The starting design was a 74-residue minibinder that laid two helices against nodulation protein W from Gammaproteobacteria.

Target sequence: MKNKSTLFKAEQIVHIIDDDEAVLDSLSMLLDSVGVQNAIYDNAQTFLNSFSSDDISMLSGCIVLDIRMPGMSGMECQQRLEALKCPLPIIFVTGHGDVPMAVEAMKKGAIEFIQKPFREQVLLDCIQHALEVNRNNQQRTLHALEVEKRCKSLTERENEVMHRVIAGQANKVIASELNLSQRTVEIHRANVMDKMQVKSLAELVTLVVAKE

Starting binder: SEEDERRLERLYRVLSLLWEASRRVYRAYTEVGISGEDPELYFRLARIAEELKDARVETWLQIYEVEKKIERSR

A model of the two together, with the target as the first chain:
């Protein structure tokens, strides 16, 4: 299991995808002026080709994505990124303000849309929000992987005991069904609590359910 | 009109505040999710985040309508 420093890139980058060079230059200059790392791409396919599927899942930051582009549209790009399990929040931009497309993008998981030409502070607020969402999502992912690591440290017997404890079975029932003594079940149960780093049954149930 | 421009500026200020609220709710949501101790609070925070997203969408719809009005009055 990878630790936090190897699972996700350390620095957040704002990836700007728009076929309009003036928009790319304007946004890059704005982000540079406030010290935000950024990369620009003049079409969606170029962005997608810059990363292997494994690399895409490790990205940190957000994407600023034009809805209407020649070739692959922003909506098509969103679908491709979802299929690749890209973790980056998406902010859509448009020059015309297409309410139905913007609403559809939000339903599919985009965090925001904005209209070109950009009001600088609105865009910066939007990006700051997206970067915070990215950080929060990474924290949740790292926690889930830590829980998975703890689960994988269980022996086969401990895993069997854990699932039955979560299902609400008493030690007598677990012992009978696994053909173990109650003392052996108590030992396995204690080991599960220790390896899962929880102090109570309620904590164990919550930890395993929240992972999902 | 001048009135429409002032309304537009107010809507953008509201949108900025909604961004801020959304950020704070996501932080709380993450903290509760990591602890694993309070599933009712976790789901309540998820609903609050969704309501904030809906409010941002409504704010954008109002911005869009005001901008259309300004553009038509040119």
């Amino acid at each position: 299991m990878k630790n936090k420093s190897t699972l996700f890139k350390a620095e957040q980058i704002v990836h700007i995808i728009d076929d309009d060079e003036a928009v790319l230059d304007s946004l890059s200059m704005l982000l540079d002026s406030v010290g935000v790392q950024n990369a620009i791409y003049d079409n969606a396919q170029t962005f997608l080709n810059s990363f292997s599927s494994d690399d895409i899942s490790m990205l940190s930051g957000c994407i600023v994505l034009d809805i209407r582009m020649p070739g692959m549209s922003g909506m098509e790009c969103q679908q491709r990124l979802e299929a690749l399990k890209c973790p980056l929040p998406i902010i859509f931009v448009t020059g015309h303000g297409d309410v139905p497309m913007a609403v559809e993008a939000m339903k599919k998981g985009a965090i925001e849309f904005i209209q070109k030409p950009f009001r600088e502070q609105v865009l910066l607020d939007c990006i700051q929000h997206a970067l915070e969402v990215n950080r929060n999502n990474q924290q949740r992912t790292l926690h889930a992987l830590e829980v998975e690591k703890r689960c994988k440290s269980l022996t086969e017997r401990e895993n069997e005991v854990m699932h039955r404890v979560i299902a609400g079975q008493a030690n007598k029932v677990i012992a009978s069904e696994l053909n173990l003594s109650q003392r052996t079940v108590e030992i396995h149960r204690a080991n599960v609590m220790d390896k899962m780093q929880v102090k109570s049954l309620a904590e164990l149930v919550t930890l395993v359910v929240a992972k999902e | 009109s001048e009135e429409d421009e002032r309304r537009l500026e107010r809507l953008y200020r509201v949108l900025s505040l909604l961004w801020e609220a959304s950020r704070r709710v996501y932080r709380a949501y993450t903290e509760v999710g990591i602890s694993g101790e309070d599933p009712e609070l976790y789901f309540r925070l998820a609903r609050i985040a969704e309501e904030l997203k809906d409010a941002r969408v409504e704010t954008w719809l109002q911005i869009y309508e005001v901008e259309k009005k300004i553009e038509r009055s040119r």

All structures here were models of the binder with its target, and the outcomes were predictions drawn from them, not measurements. The binder's first helix ran along the target from Arg119 past His129 to His143. Its second helix covered target Val99, Met106 and the strand around Glu112, while the connecting loop lay near target Glu203 and Thr206. Each variant was built on the template, the best design up to that point, and compared with it.

The first variant was p.Glu9Gln/p.Arg23His. Binder Glu9 had no steady partner, while Arg23 rested against target His129 and Glu132. With both substitutions in place, predicted binding was weaker than for the template. The variant could not be placed with confidence. A shorter, largely neutral histidine may have suited the acidic Glu132 less well, although the two changes could not be separated.

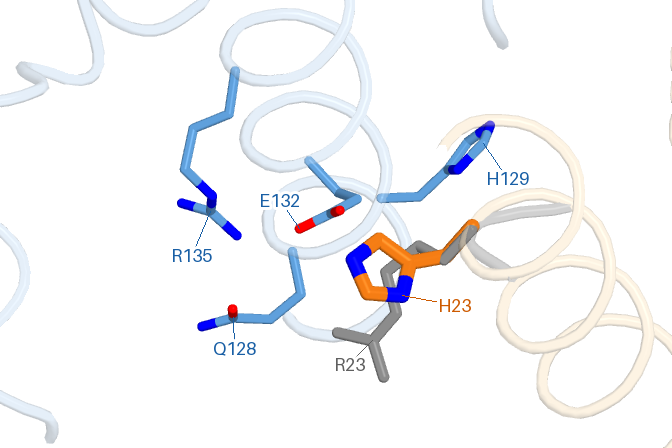
The p.Arg23His site near target His129 and Glu132, with the variant overlaid on the earlier pose, the old side chain gray, the new one orange and target residues blue. These views use one predicted model apiece and draw its polar contacts as dashes; the text follows the consensus of the predictions, so the two can differ.

In p.Leu8Val/p.Arg56Tyr, the original Leu8 only grazed target Arg119, whereas Arg56 formed a salt bridge with target Glu112 and a hydrogen bond to the backbone of Ile111. Following these substitutions, the complex was predicted to be less stable. No reliable binding mode emerged. Tyrosine cannot form that salt bridge, making position 56 the likelier cause.

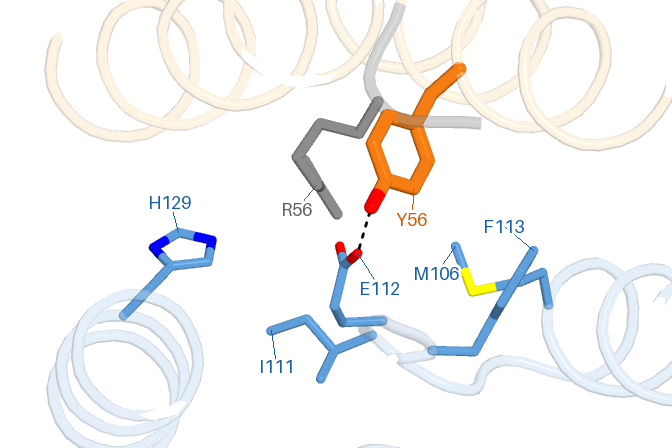
The p.Arg56Tyr site with target Ile111, Glu112 and Phe113.

Next came p.Tyr29His/p.Val57Met, at binder residues that leaned on target Arg140 and Met106, respectively. The variant's computed affinity seemed higher than the template's, and it became the new template. His29 hydrogen-bonded to target Arg140, and Met57 still lay against Met106. Elsewhere, binder Trp19 gained a hydrogen bond to target Glu112 and contact with Val122. Either the polar bond or methionine's longer, flexible reach could have helped.

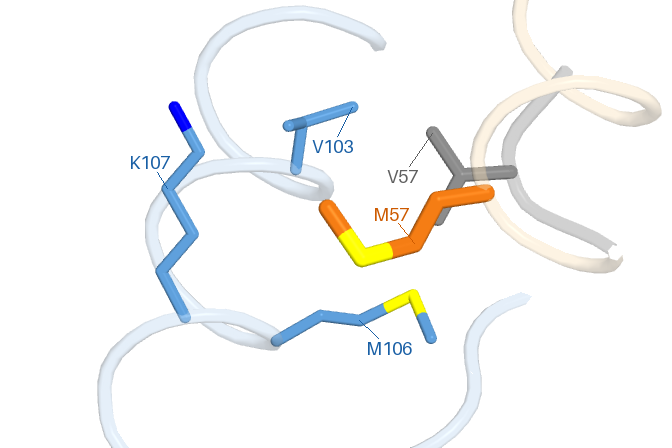
The p.Val57Met site with target Val103, Met106 and Lys107.

The single substitution p.Arg27Val replaced a salt-bridge partner of target Glu132. The models suggested that it left the binder about as potent as the template, which was retained. Val27 still touched Glu132, without the charge pairing. The bridge was apparently dispensable, as those open to water often are.

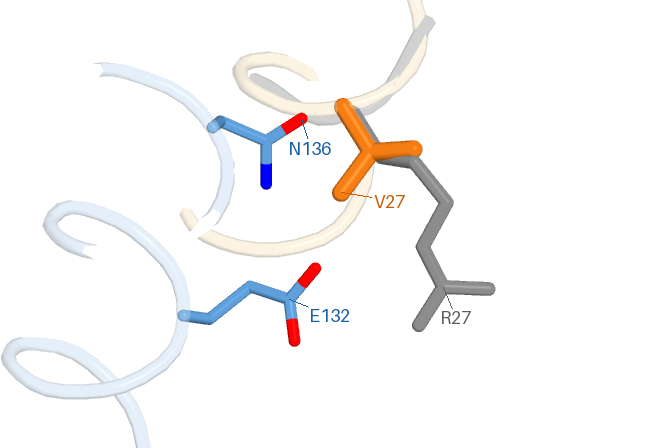
The p.Arg27Val site with target Glu132 and Asn136.

The variant p.Ser22Glu/p.Arg27Leu changed the same arginine along with Ser22, which brushed target His129. The pair made little difference to predicted binding, and the template stood. Glu22 found no lasting partner, while Leu27 settled against target Asn136. Contacts elsewhere were both gained and lost, and position 27 again looked tolerant.

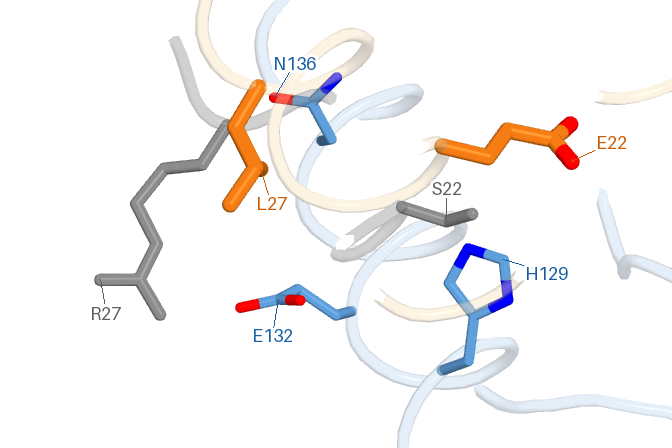
The p.Ser22Glu/p.Arg27Leu sites with target His129, Glu132 and Asn136.

In the binder's loop, p.Asp38Ser altered a residue that lay just within reach of target Thr206. With serine in place, predicted binding was stronger, and the substitution was carried forward. Ser38 was just as peripheral, but neighboring Glu37 no longer sat close to the like-charged target Glu203. Binder Ile34 also gained a backbone hydrogen bond with target His143, and Met57 reached target Val103. Making the loop less acidic probably eased repulsion.

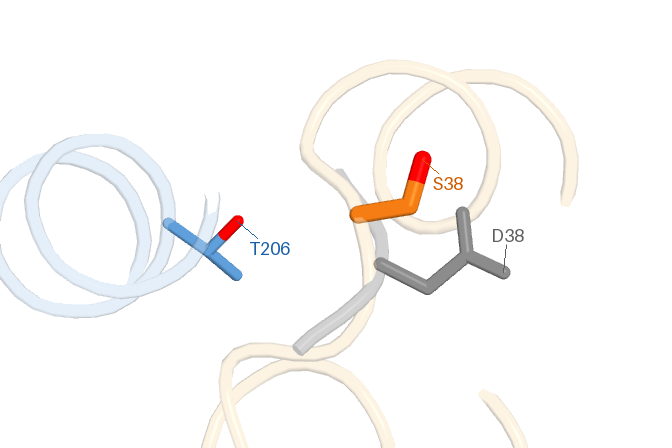
The p.Asp38Ser site with target Thr206.

The variant p.Glu9Ala/p.Arg23Glu/p.Ile34His spanned the first helix. By now Glu9 formed a salt bridge with target Arg119, Arg23 lay against target Gln128, His129 and Glu132, and Ile34 met target Gln139 and His143. Following these substitutions, the modeled complex was far less stable. Ala9 lost the bridge and His34 scarcely reached Gln139. Glu23 hydrogen-bonded to His129 but brought negative charge beside Glu132. That repulsion plausibly added to the losses at both ends of the helix.

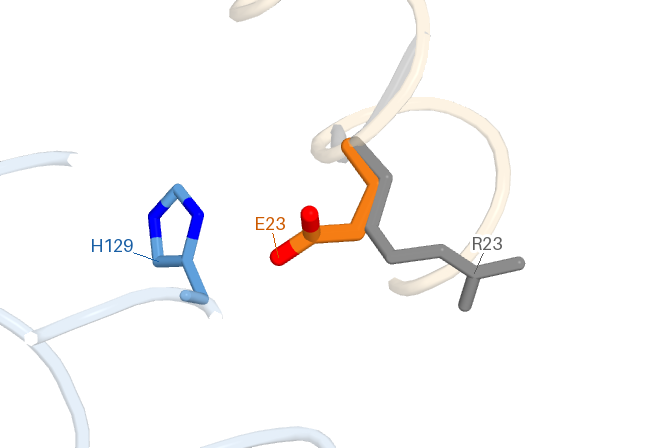
The p.Arg23Glu site with target His129, the old binder overlaid on the new pose.

In p.Leu8Ser/p.Arg23Val, the residues replaced were Leu8, at the fringe of target Arg119, and again Arg23, beside target Gln128, His129 and Glu132. This variant's predicted affinity appeared much lower than the template's. Ser8 hydrogen-bonded to Arg119, and Val23 kept His129 and Glu132 but not Gln128. Arginine's length and charge may have been missed, though serine and valine also favor helices less than the residues they replaced.

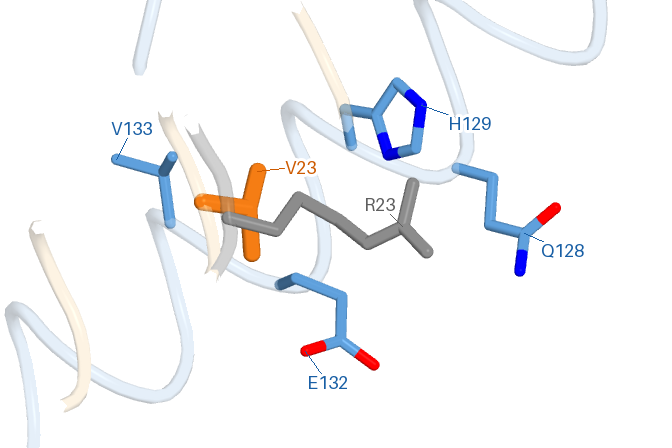
The p.Arg23Val site with target Gln128, His129, Glu132 and Val133.

The variant p.Tyr12Arg/p.Lys53Ser involved both helices. Tyr12 had rested on target Arg119 and Val122, while Lys53 lay along target Met106 and hydrogen-bonded to the backbone of Met106 and Ala110. By prediction, the pair rendered the binder far less potent. Its position on the target was uncertain. Arginine would put a positive charge near Arg119, and serine was probably too short to reach lysine's backbone partners.

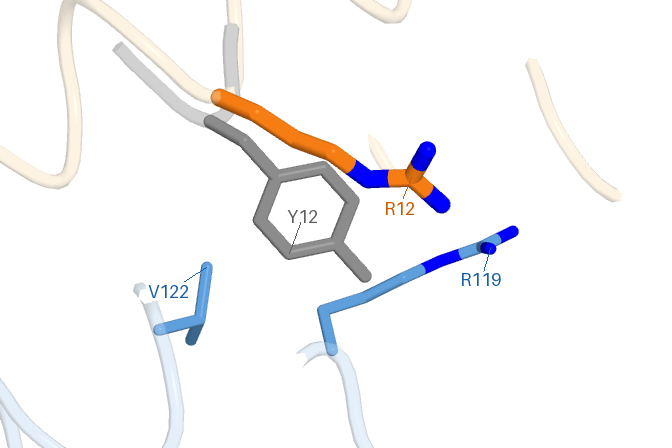
The p.Tyr12Arg site with target Arg119 and Val122.

The variant p.His29Tyr/p.Tyr64Ile restored the original residue at 29, where histidine hydrogen-bonded to target Arg140, and replaced Tyr64, which touched target His96 and Val99. The combination made predicted binding stronger and became the template. Tyr29 lay against Arg140 without the hydrogen bond, and Ile64 met target Val99 and Gln115. A compact hydrophobic side chain may have fitted better beside Val99. Since histidine proved unnecessary, Met57 also looked the likelier source of the earlier gain, although it was never tested alone.

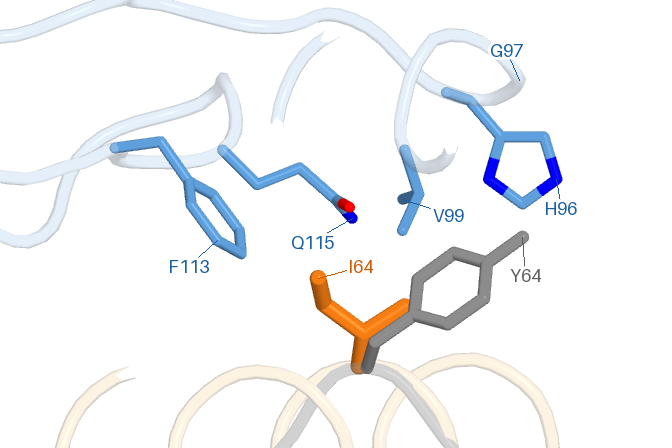
The p.Tyr64Ile site with target His96, Val99, Phe113 and Gln115.

In p.Glu9Asp/p.Lys53Asn/p.Arg56Tyr, the original Glu9 and Arg56 paired with target Arg119 and Glu112, respectively, and Lys53 and Arg56 bonded to the target backbone at Met106, Ala110 and Ile111. With these substitutions in place, binding was expected to be much weaker. The modeling gave no dependable pose. Removing both long, positive hydrogen-bond donors probably mattered more than shortening the acid at position 9.

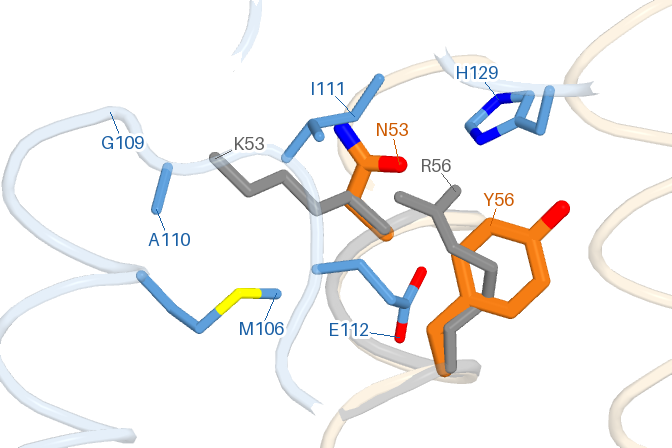
The p.Lys53Asn and p.Arg56Tyr sites with target Met106, Ala110, Ile111 and Glu112, the variant overlaid on the earlier pose.

The variant p.Trp19Arg/p.Ser35Asn changed a central residue and a marginal one. Trp19 hydrogen-bonded to target Glu112 and covered Val122, Asp125, Cys126 and His129, while Ser35 skimmed target Glu203. Following the change, the predicted complex was far less stable. Arg19 formed a salt bridge with Glu112 and a hydrogen bond to the target's Phe113 backbone, while Asn35 had no steady contact. The binder shifted, pulling Glu9 and Tyr12 away from their target partners. In this setting, the new bonds apparently did not offset the displacement.

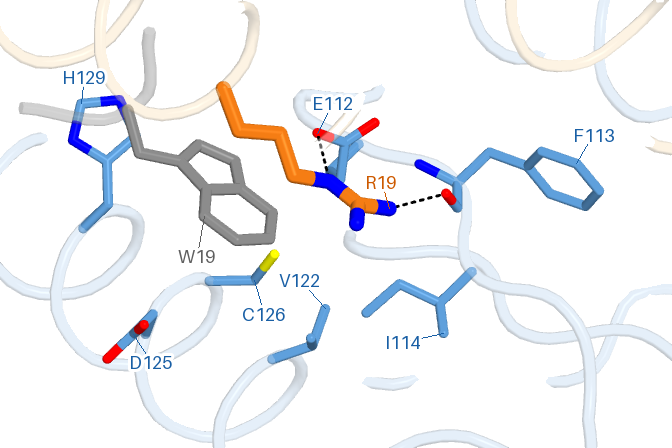
The p.Trp19Arg site with target Glu112, Phe113, Cys126 and His129.

In p.Ile34Leu/p.Glu65Arg, the original Ile34 lay against target Gln139 and His143, with a backbone hydrogen bond to the latter, and Glu65 had no consistent partner. The variant's computed affinity seemed lower than the template's. Leu34 kept the packing but not the hydrogen bond, Arg65 stayed clear of the target, and binder Ser22 lost touch with target His129. These small differences did not clearly explain the result.

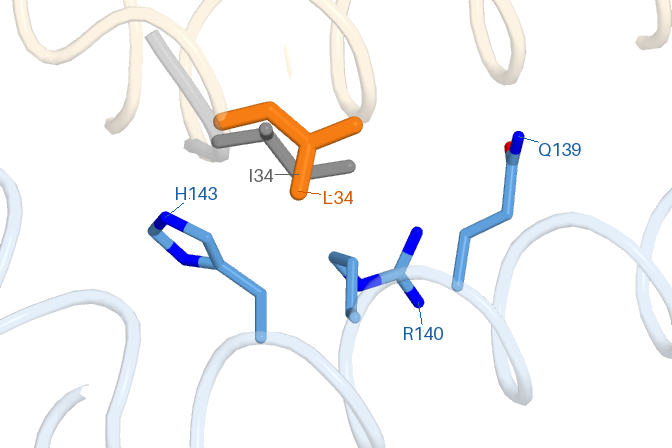
The p.Ile34Leu site with target Gln139, Arg140 and His143.

The variant p.Trp19Arg/p.Tyr26Glu/p.Ile34Leu revisited Trp19, between target Glu112 and His129, and Ile34, beside target Gln139 and His143. It also replaced Tyr26, which lay on target Val133, Asn136 and Asn137 and hydrogen-bonded to Asn137 and Arg140. The models indicated a more potent binder, and this became the template. Arg19 paired with Glu112 and lay along Asp125, Cys126 and His129. Glu26 hydrogen-bonded to His129, and Leu34 kept its packing. Binder Arg27 traded target Glu132 for hydrogen bonds to Asn136 and Gln139.

Arg19 and Leu34 had each appeared in a variant predicted to bind more weakly, so context evidently mattered. Glu26 may have let the helix accommodate Arg19 without losing the Glu9 and Tyr12 contacts, but no variant isolated its effect.

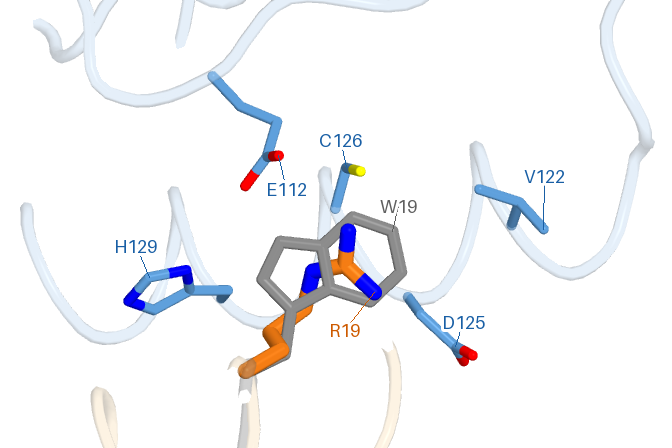
The p.Trp19Arg site with target Glu112, Asp125, Cys126 and His129.

In p.Tyr12Leu/p.Leu15Thr/p.Lys53Leu, the original Tyr12 covered target Arg119 and Val122, Leu15 grazed target Glu112, and Lys53 bonded to the target backbone at Met106 and Ala110. The substitutions made predicted binding much weaker. No convincing placement was found. Leucine cannot supply lysine's side-chain hydrogen bonds or tyrosine's broad ring, and either loss could have contributed.

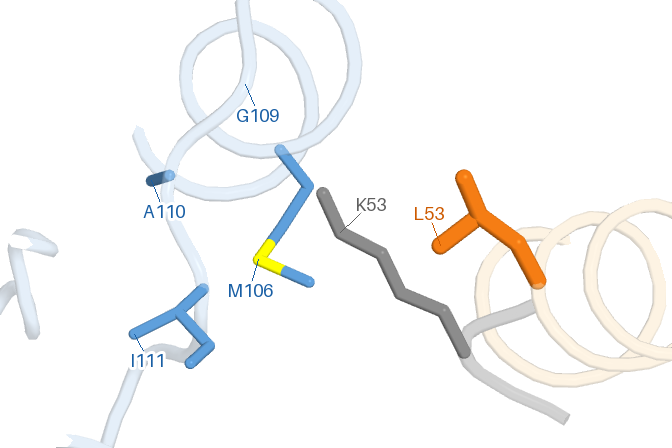
The p.Lys53Leu site with target Met106, Gly109, Ala110 and Ile111.

The best design overall was therefore p.Trp19Arg/p.Tyr26Glu/p.Ile34Leu/p.Asp38Ser/p.Val57Met/p.Tyr64Ile. It had a confidently modeled interface and was predicted to bind far better than the starting design.

Final binder: SEEDERRLERLYRVLSLLREASRRVERAYTEVGLSGESPELYFRLARIAEELKDARMETWLQIIEVEKKIERSR

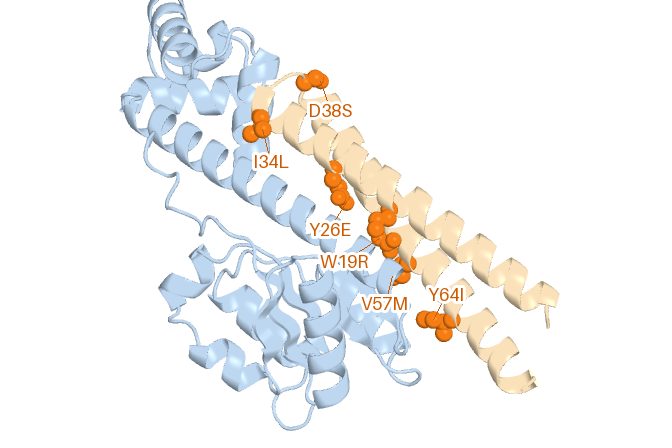
The final complex, with the target pale blue, the binder pale orange and side chains differing from the start shown as orange spheres.

Overall, the predictions favored long, positive binder side chains at three sites: Lys53 at the target's Met106 and Ala110 backbone, Arg56 at target Ile111 and Glu112, and Arg23 at target His129 and Glu132. Every variant replacing one of these fared worse, as did those replacing Tyr12 over target Arg119 and Val122, though always alongside other substitutions. Binder Glu9 supplied an acid for target Arg119.

The favored hydrophobic contacts were binder Met57 on target Val103 and Met106, Ile64 on target Val99 and Phe113, and leucine or isoleucine at 34 by target His143. Binder Trp60, against the target's Glu112–Ile114 strand, and Pro39, Tyr42 and Phe43, along its Ala202–Ala210 helix, also carried the final interface but were never varied. Position 27 tolerated hydrophobic replacements, and 29 accepted tyrosine or histidine. Arg19 was favored only in company with Glu26 and Leu34. The predictions argued against shortening or neutralizing binder residues 23, 53 and 56, and against adding negative charge beside target Glu132 or crowding it in the loop near target Glu203.